# Mutating a nanobody against a bacterial DUF2442 protein

The target is a DUF2442 domain-containing protein from bacteria.

Target sequence: MSTSTHEAVALDVRIDEEIHVRLLDGRTVSAPLSWFPRLAAATPAQRADWRLIGRGEGIHWPQLDEDLSVAGLLAGR

Starting nanobody (VHH), numbered sequentially along the chain: QVQLVESGGGLVQAGGSLRLSCAASGRTFSDYAMGWFRQAPGKEREFVAAIRPFSGRTYYADSVKGRFTISRDNAKNTVYLQMNSLKPEDTAVYYCAAGLSSPDGYTRPEGYDYWGQGTQVTVSS

All structures and binding changes described here are computed predictions, not experimental observations.

## Across the CDR loops

What happens when binder Phe54, a CDR2 residue resting against target Ile53 and His60, is changed to Lys?

Result: The mutant badly underperforms in silico against the starting design, which serves as the reference until something beats it. No reliable binding pose emerges, so the contacts of Lys54 are unknown. A flexible, charged chain is probably a poor substitute for a flat, nonpolar ring here.

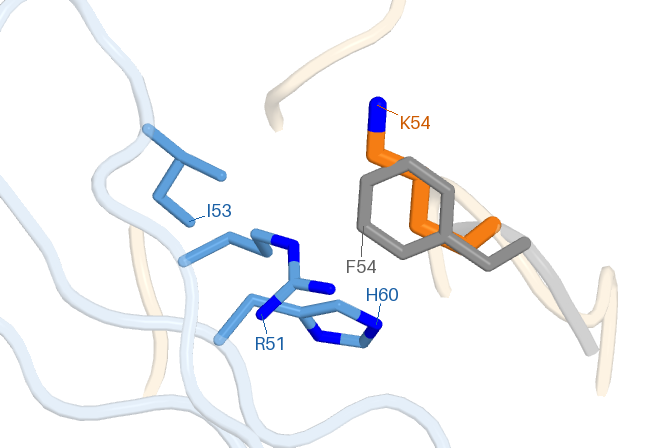
Phe54 to Lys, with the old side chain in gray, the new one in orange, and target Arg51, Ile53 and His60 in blue. Here and below, any dashes link polar atoms that lie close in one sampled model; the discussion ignores those that don't recur across predictions.

In CDR1, binder Thr28 lies against target Gly54. What does Thr28 to Asp do?

Result: The mutation is predicted to be harmless but no help, and is not kept. Asp28 forms a salt bridge with target Arg55, while packing is lost between binder Asp31 and target Gly54 and between binder Leu100 and target Ser69. The gain and losses may cancel.

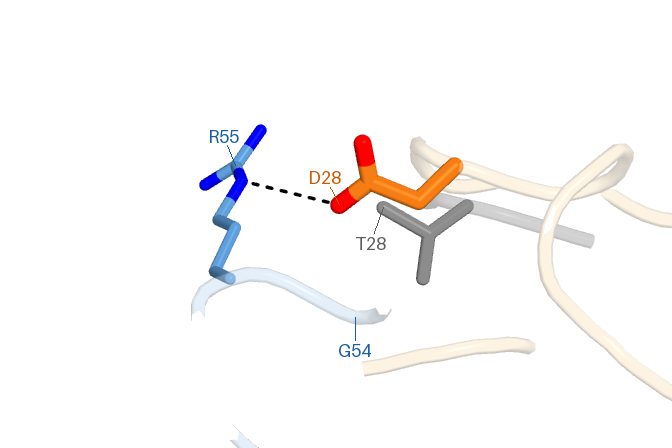
Thr28 to Asp, shown with target Gly54 and Arg55.

Binder Tyr59 in CDR2 has no lasting contact with the target. How does Tyr59 to Gly fare?

Result: It performs about like the reference in silico, and Tyr stays. Gly59 makes no lasting contact either, which suggests that the interface depends little on this side chain.

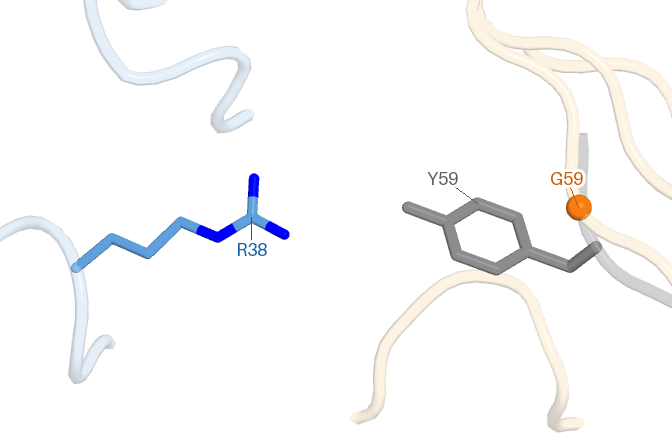
Tyr59 to Gly, shown with target Arg38.

What about Ser101 to Ala in CDR3, where the serine only grazes target Asp67?

Result: Predicted binding is essentially unchanged, and the reference stands. Ala101 brushes the same aspartate, so the serine hydroxyl seems dispensable.

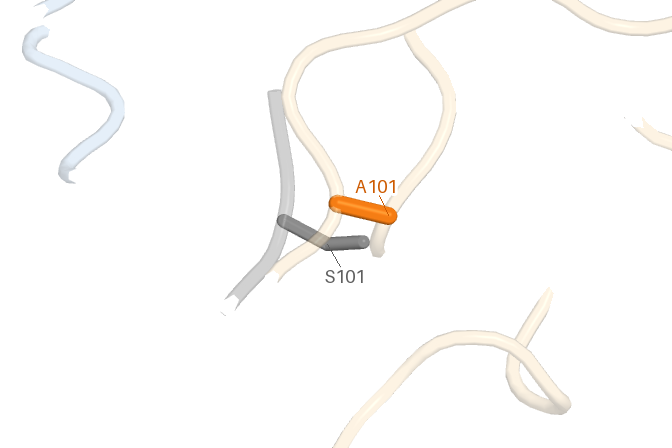
Ser101 to Ala, with no target residue near enough to be drawn.

How does the binder respond to Phe54 to Met, which replaces the ring beside target Ile53 and His60 with a flexible, nonpolar chain?

Result: This mutation is predicted to weaken binding and is dropped. The mutant cannot be placed on the target with confidence. Nonpolar character alone is apparently not enough at this position.

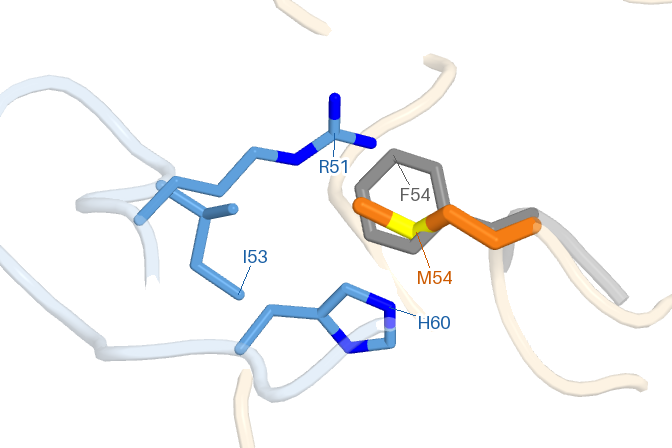
Phe54 to Met, shown with target Arg51, Ile53 and His60.

What does the branched side chain of Phe54 to Leu do at that same contact with target Ile53 and His60?

Result: The mutant underperforms in silico, and its pose is uncertain, so Phe54 remains. Taken together, Lys, Met and Leu suggest that the ring's shape or aromatic character matters.

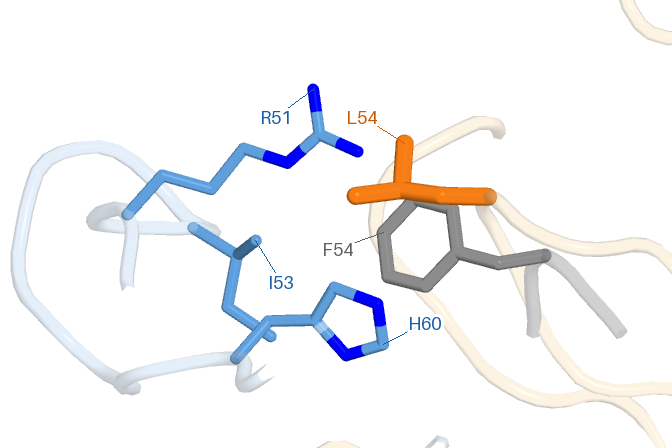
Phe54 to Leu, shown with target Arg51, Ile53 and His60.

## Around target Ile53 and Gly54

Binder Leu100 in CDR3 sits against target Ile53, Glu57 and Ser69. What follows from Leu100 to Phe?

Result: The mutant outperforms the starting design in silico and becomes the reference. Phe100 keeps those contacts and extends to target Gly54 and Gly58, while binder Asp113 gains a hydrogen bond to target Ser69. Glycines leave the backbone accessible, and a broad ring probably covers such a surface better than leucine does.

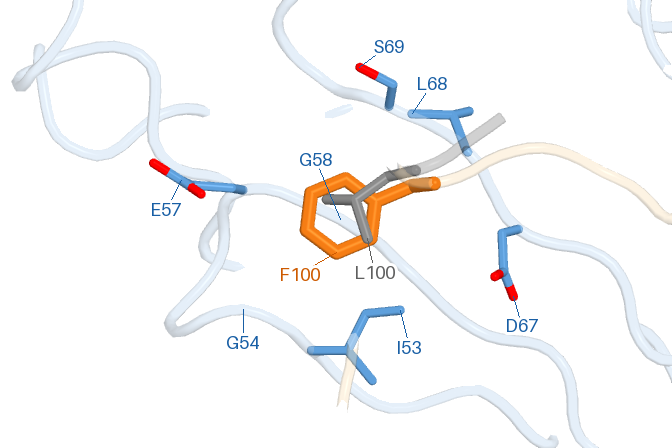
Leu100 to Phe, among target residues including Ile53, Gly54, Glu57, Gly58 and Ser69.

Binder Asp31 in CDR1 touches target Ile53 and Gly54 and hydrogen-bonds to the glycine's backbone. What is the effect of Asp31 to Tyr?

Result: It is predicted to be very harmful, and Asp is retained. Tyr31 touches only target Gly54, without the hydrogen bond. Binder Thr28 also comes away from target Gly54 and Arg55, and binder Phe100 from that glycine. The short carboxylate likely pins this target loop in a way the bulky ring cannot.

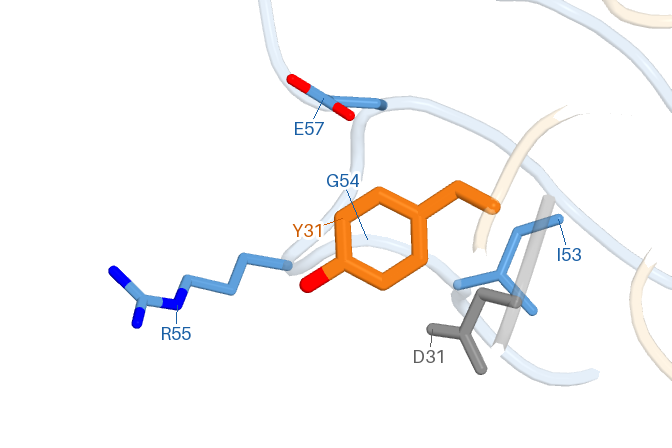
Asp31 to Tyr, shown with target Ile53, Gly54, Arg55 and Glu57.

Binder Phe100 now spans target Ile53, Gly54, Glu57, Gly58 and Ser69. How does Phe100 to Thr compare?

Result: Binding is predicted to weaken, so Phe stays. Thr100 reaches only target Ile53, and binder Pro103 and Asp104 lose their hold on target Arg38. Some contacts form elsewhere, but binder Asp113 also ends up near the like charge of target Glu57. Threonine seems too small to cover the patch.

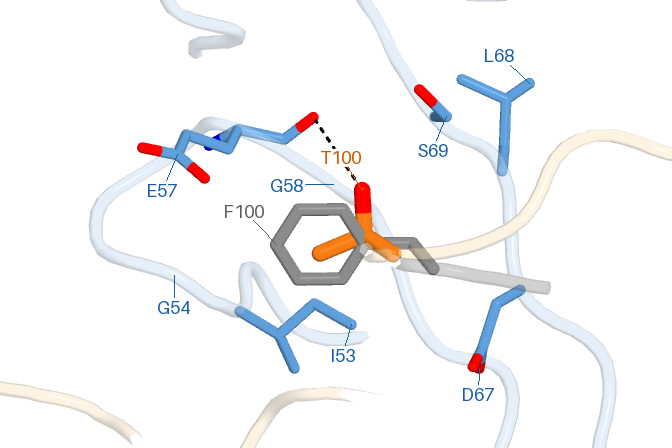
Phe100 to Thr, among target residues including Ile53, Gly54, Glu57, Gly58 and Ser69.

## Along CDR3

Binder Pro103 leans on target Arg38 and Asp65. What does Pro103 to Arg bring?

Result: The mutation is predicted to strengthen binding and joins Phe100 in the reference. Arg103 touches the same residues, hydrogen-bonds to the backbone of target Leu64, and uses its own backbone to bond to target Glu66. Binder Ser55 gains a hydrogen bond to target Asp65.

Proline has no backbone NH to donate, so replacing it may be what permits the Glu66 bond. The gains apparently outweigh having binder Arg103 near target Arg38 and binder Asp104 near target Glu66, both pairings of like charges.

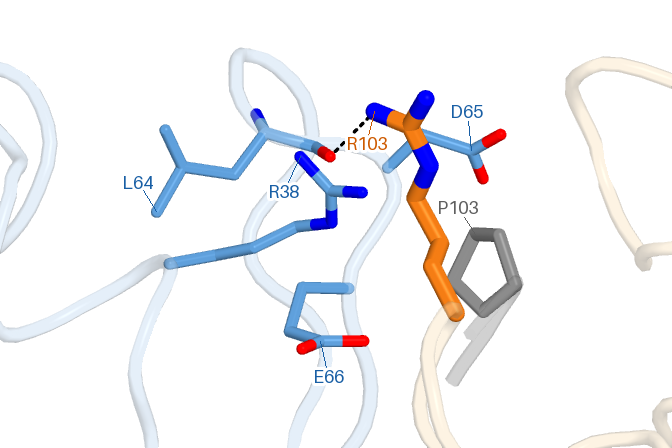
Pro103 to Arg, shown with target Arg38, Leu64, Asp65 and Glu66.

Binder Gly105 makes no consistent contact with the target. What comes of Gly105 to Asn?

Result: The mutant is about level with the reference in silico and is not adopted. Asn105 just reaches target Arg77. Among other small shifts, binder Ser102 engages target Ser69 while binder Arg103 leaves target Arg38, and these exchanges seem to balance.

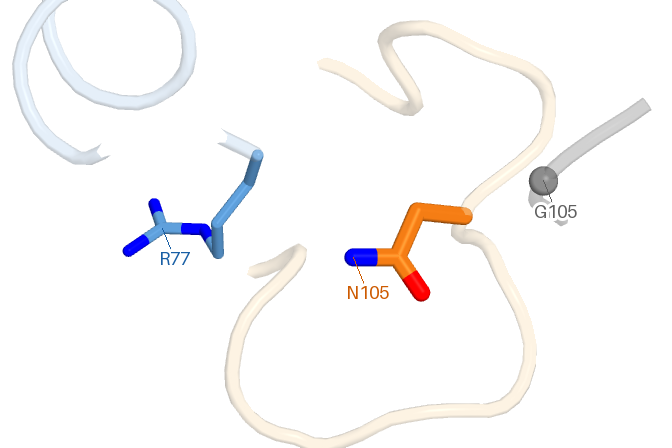
Gly105 to Asn, shown with target Arg77.

Binder Arg103 contacts target Arg38, Leu64, Asp65 and Glu66. How does Arg103 to Leu turn out?

Result: The swap is predicted to be harmless, though without benefit, and Arg is kept. Leu103 lies against target Arg38, Asp65 and Glu66 and preserves the backbone hydrogen bond to Glu66. The like-charge pairing at this position disappears, but so do the bond to target Leu64 and the salt bridge from binder Asp104 to target Arg38. That such different side chains do about equally well suggests that the earlier gain comes largely from removing proline.

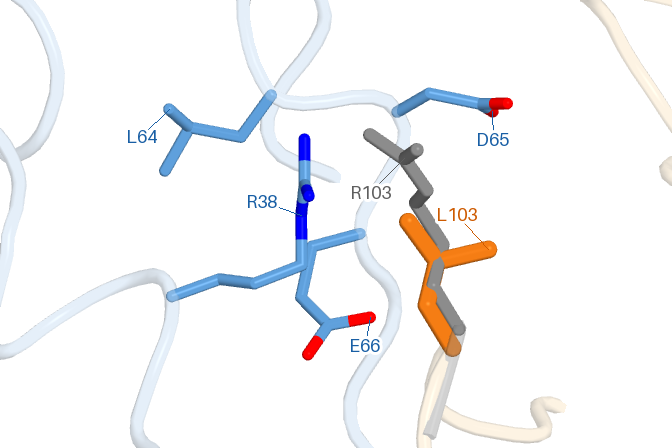
Arg103 to Leu, shown with target Arg38, Leu64, Asp65 and Glu66.

Binder Asp104 forms a salt bridge with target Arg38 but also sits near the negative charge of target Glu66. What does Asp104 to Gly do?

Result: It is predicted to be harmful and is discarded. Gly104 has no stable target contact, and binder Arg103 moves from target Arg38 and Leu64 to Trp35 and Phe36. The lost salt bridge is a likely cause, perhaps together with a looser loop.

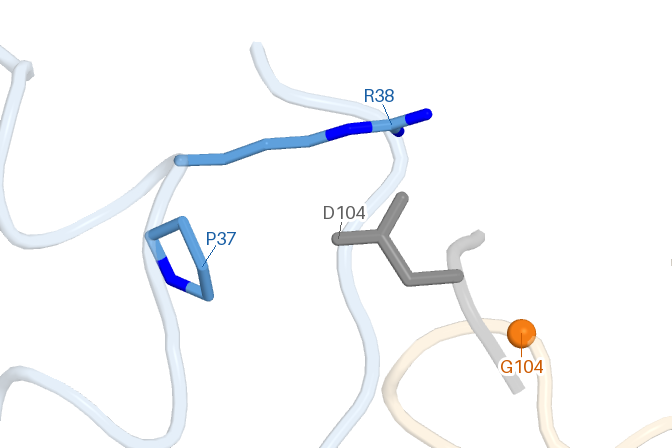
Asp104 to Gly, shown with target Pro37 and Arg38.

In the current reference, binder Ser101 lightly brushes target Glu66 and Asp67. What happens with Ser101 to Tyr?

Result: This mutant underperforms in silico, leaving Ser in place. Tyr101 only skims target Asp67, and the contacts do not explain the decline. Since Ala is tolerated in the starting design, the position may simply suit small residues.

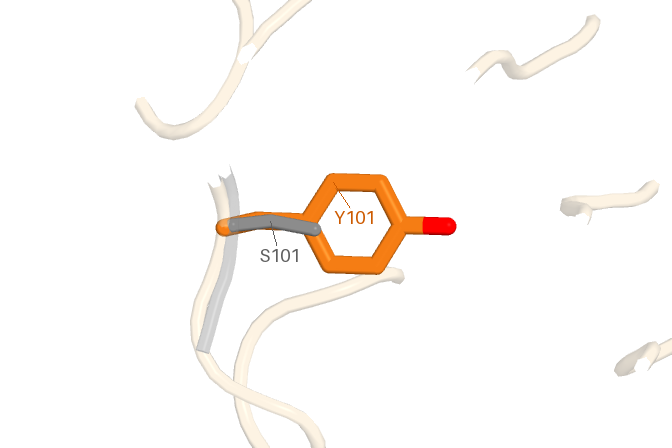
Ser101 to Tyr, with no target residue near enough to be drawn.

Binder Glu110 rests against target Arg77 and bonds to it through its own backbone. How does Glu110 to Ile fare?

Result: Weaker binding is predicted, and Glu stays. Ile110 still touches target Arg77 but loses the hydrogen bond. Binder Arg103 turns from target Arg38 and Leu64 toward Trp35, Phe36 and the backbone of Arg77. A branched, nonpolar residue may alter the loop's shape, and it offers no negative charge to complement the target arginine.

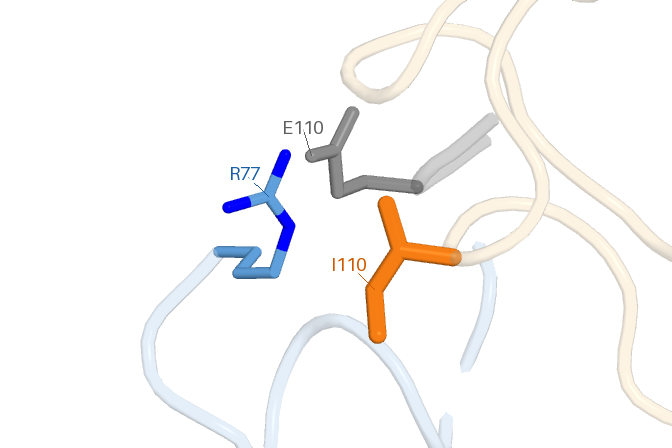
Glu110 to Ile, shown with target Arg77.

Binder Ser102 makes only glancing contact with target Glu66 and Asp67. What is the effect of adding a methyl group through Ser102 to Thr?

Result: The mutation is predicted to be helpful, and the reference now carries Phe100, Thr102 and Arg103. The binder shifts its pose, with Thr102 settling against target Arg77. Binder Tyr32 takes up contact with target Gly54 as binder Thr28 and Phe100 leave it, and binder Arg52 and Arg57 approach the like charge of target Arg38. The methyl group may add packing or steer the loop, although the shift makes a single cause hard to identify.

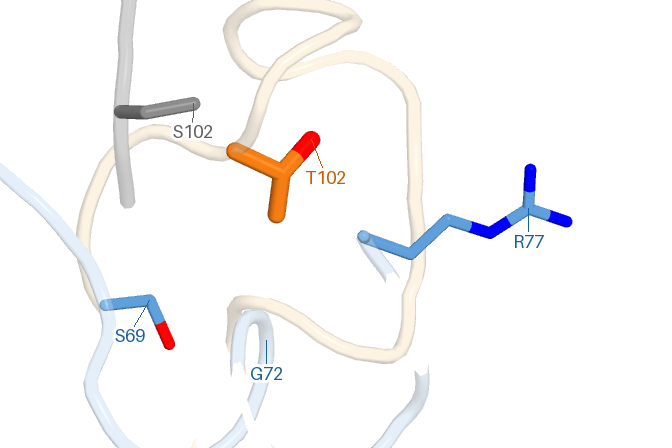
Ser102 to Thr, with the old binder laid onto the new pose, beside target Ser69, Gly72 and Arg77.

Binder Arg108 lies near target Arg77, another positive charge. What follows from Arg108 to Ile?

Result: The mutant underperforms in silico and is set aside. Ile108 has no persistent target contact, and the pose moves again: binder Thr28 and Phe100 return to target Gly54, and binder Tyr32 leaves it. This resembles a reversal of the previous shift, so Arg108 may support the reference pose despite its charge.

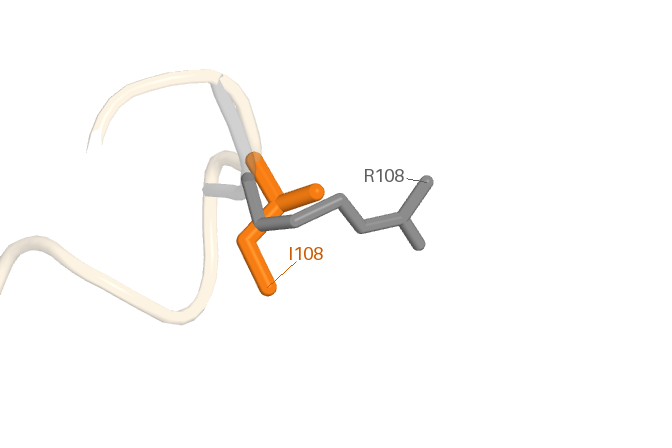
Arg108 to Ile, with the old binder laid onto the new pose and no target residue near enough to be drawn.

## CDR2 and CDR3 against the target's strands

Binder Phe54 still lies on target Ile53 and His60. What does Phe54 to Leu do alongside the revised CDR3?

Result: It is predicted to weaken binding greatly and is rejected. Leu54 keeps target His60 but loses Ile53. Further away, binder Phe100 parts from target Leu68, and binder Thr102 and Asp104 from target Arg77. The ring probably helps seat the whole binder, CDR3 included.

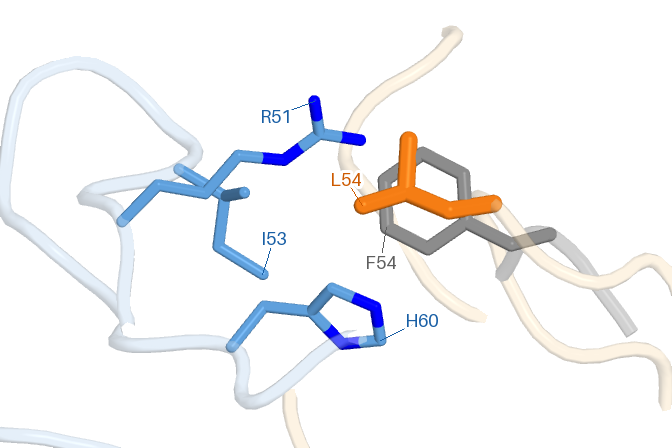
Phe54 to Leu, shown with target Arg51, Ile53 and His60.

Binder Phe100 now covers target Ile53, Glu57, Gly58, Asp67, Leu68 and Ser69. What happens with Phe100 to Leu, which restores the starting residue?

Result: The mutant underperforms by a wide margin in silico, and Phe is retained. Leu100 reaches only target Ile53, Glu57 and Ser69, although its backbone bonds to the serine. Backbone hydrogen bonds from binder Ser101 to target Asp67 and from binder Arg103 to target Arg77 disappear. The ring appears both to cover the surface and to position the residues that follow it.

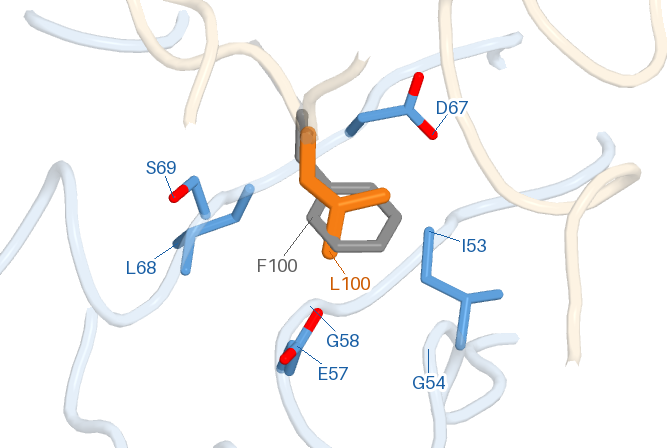
Phe100 to Leu, among target residues including Ile53, Glu57, Gly58, Asp67, Leu68 and Ser69.

## The whole interface

The best design combines Leu100 to Phe, Ser102 to Thr and Pro103 to Arg. It far outperforms the starting nanobody in silico, and its interface is predicted with confidence.

Final sequence: QVQLVESGGGLVQAGGSLRLSCAASGRTFSDYAMGWFRQAPGKEREFVAAIRPFSGRTYYADSVKGRFTISRDNAKNTVYLQMNSLKPEDTAVYYCAAGFSTRDGYTRPEGYDYWGQGTQVTVSS

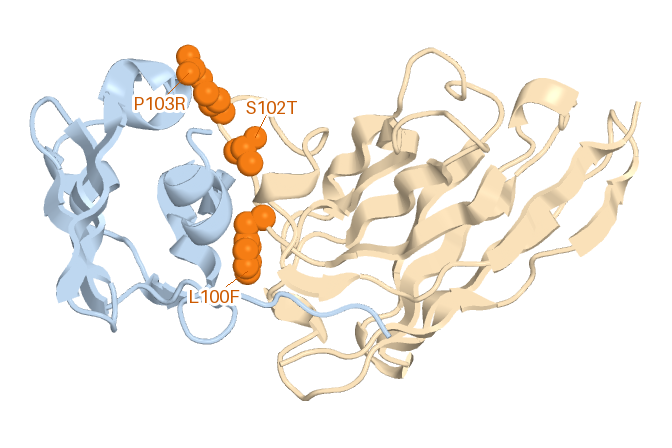
The final complex, with the target in pale blue, the binder in pale orange and the side chains that differ from the start as orange spheres.

What does this target want from a binder?

The predictions favor phenylalanine at binder positions 54 and 100. Both rings meet target Ile53, the first also touching His60 and the second spreading over Glu57, Gly58 and the strand from Asp67 to Ser69. They also favor a short hydrogen-bond acceptor, Asp, at binder position 31, facing the backbone of target Gly54.

In CDR3, the preferred pattern is a small residue at 101, Thr at 102, Arg or Leu in place of Pro at 103, and acidic residues at 104 and 110. Leu103 is tested only before the pose shifts. In the final model, binder Thr102, Arg103, Asp104 and Glu110 gather around target Arg77. Binder Arg52, Ser55 and Arg57 make polar contacts with target Asp65, but no mutant tests their contribution.

The predictions argue against trading either phenylalanine for a nonaromatic side chain, placing a bulky Tyr at binder position 31 or 101, or stripping away Asp104 or Glu110. They also caution against judging by charge alone: a new salt bridge at binder position 28 brings no net gain, and replacing binder Arg108 with Ile is predicted to be harmful even though it removes an apparent repulsion.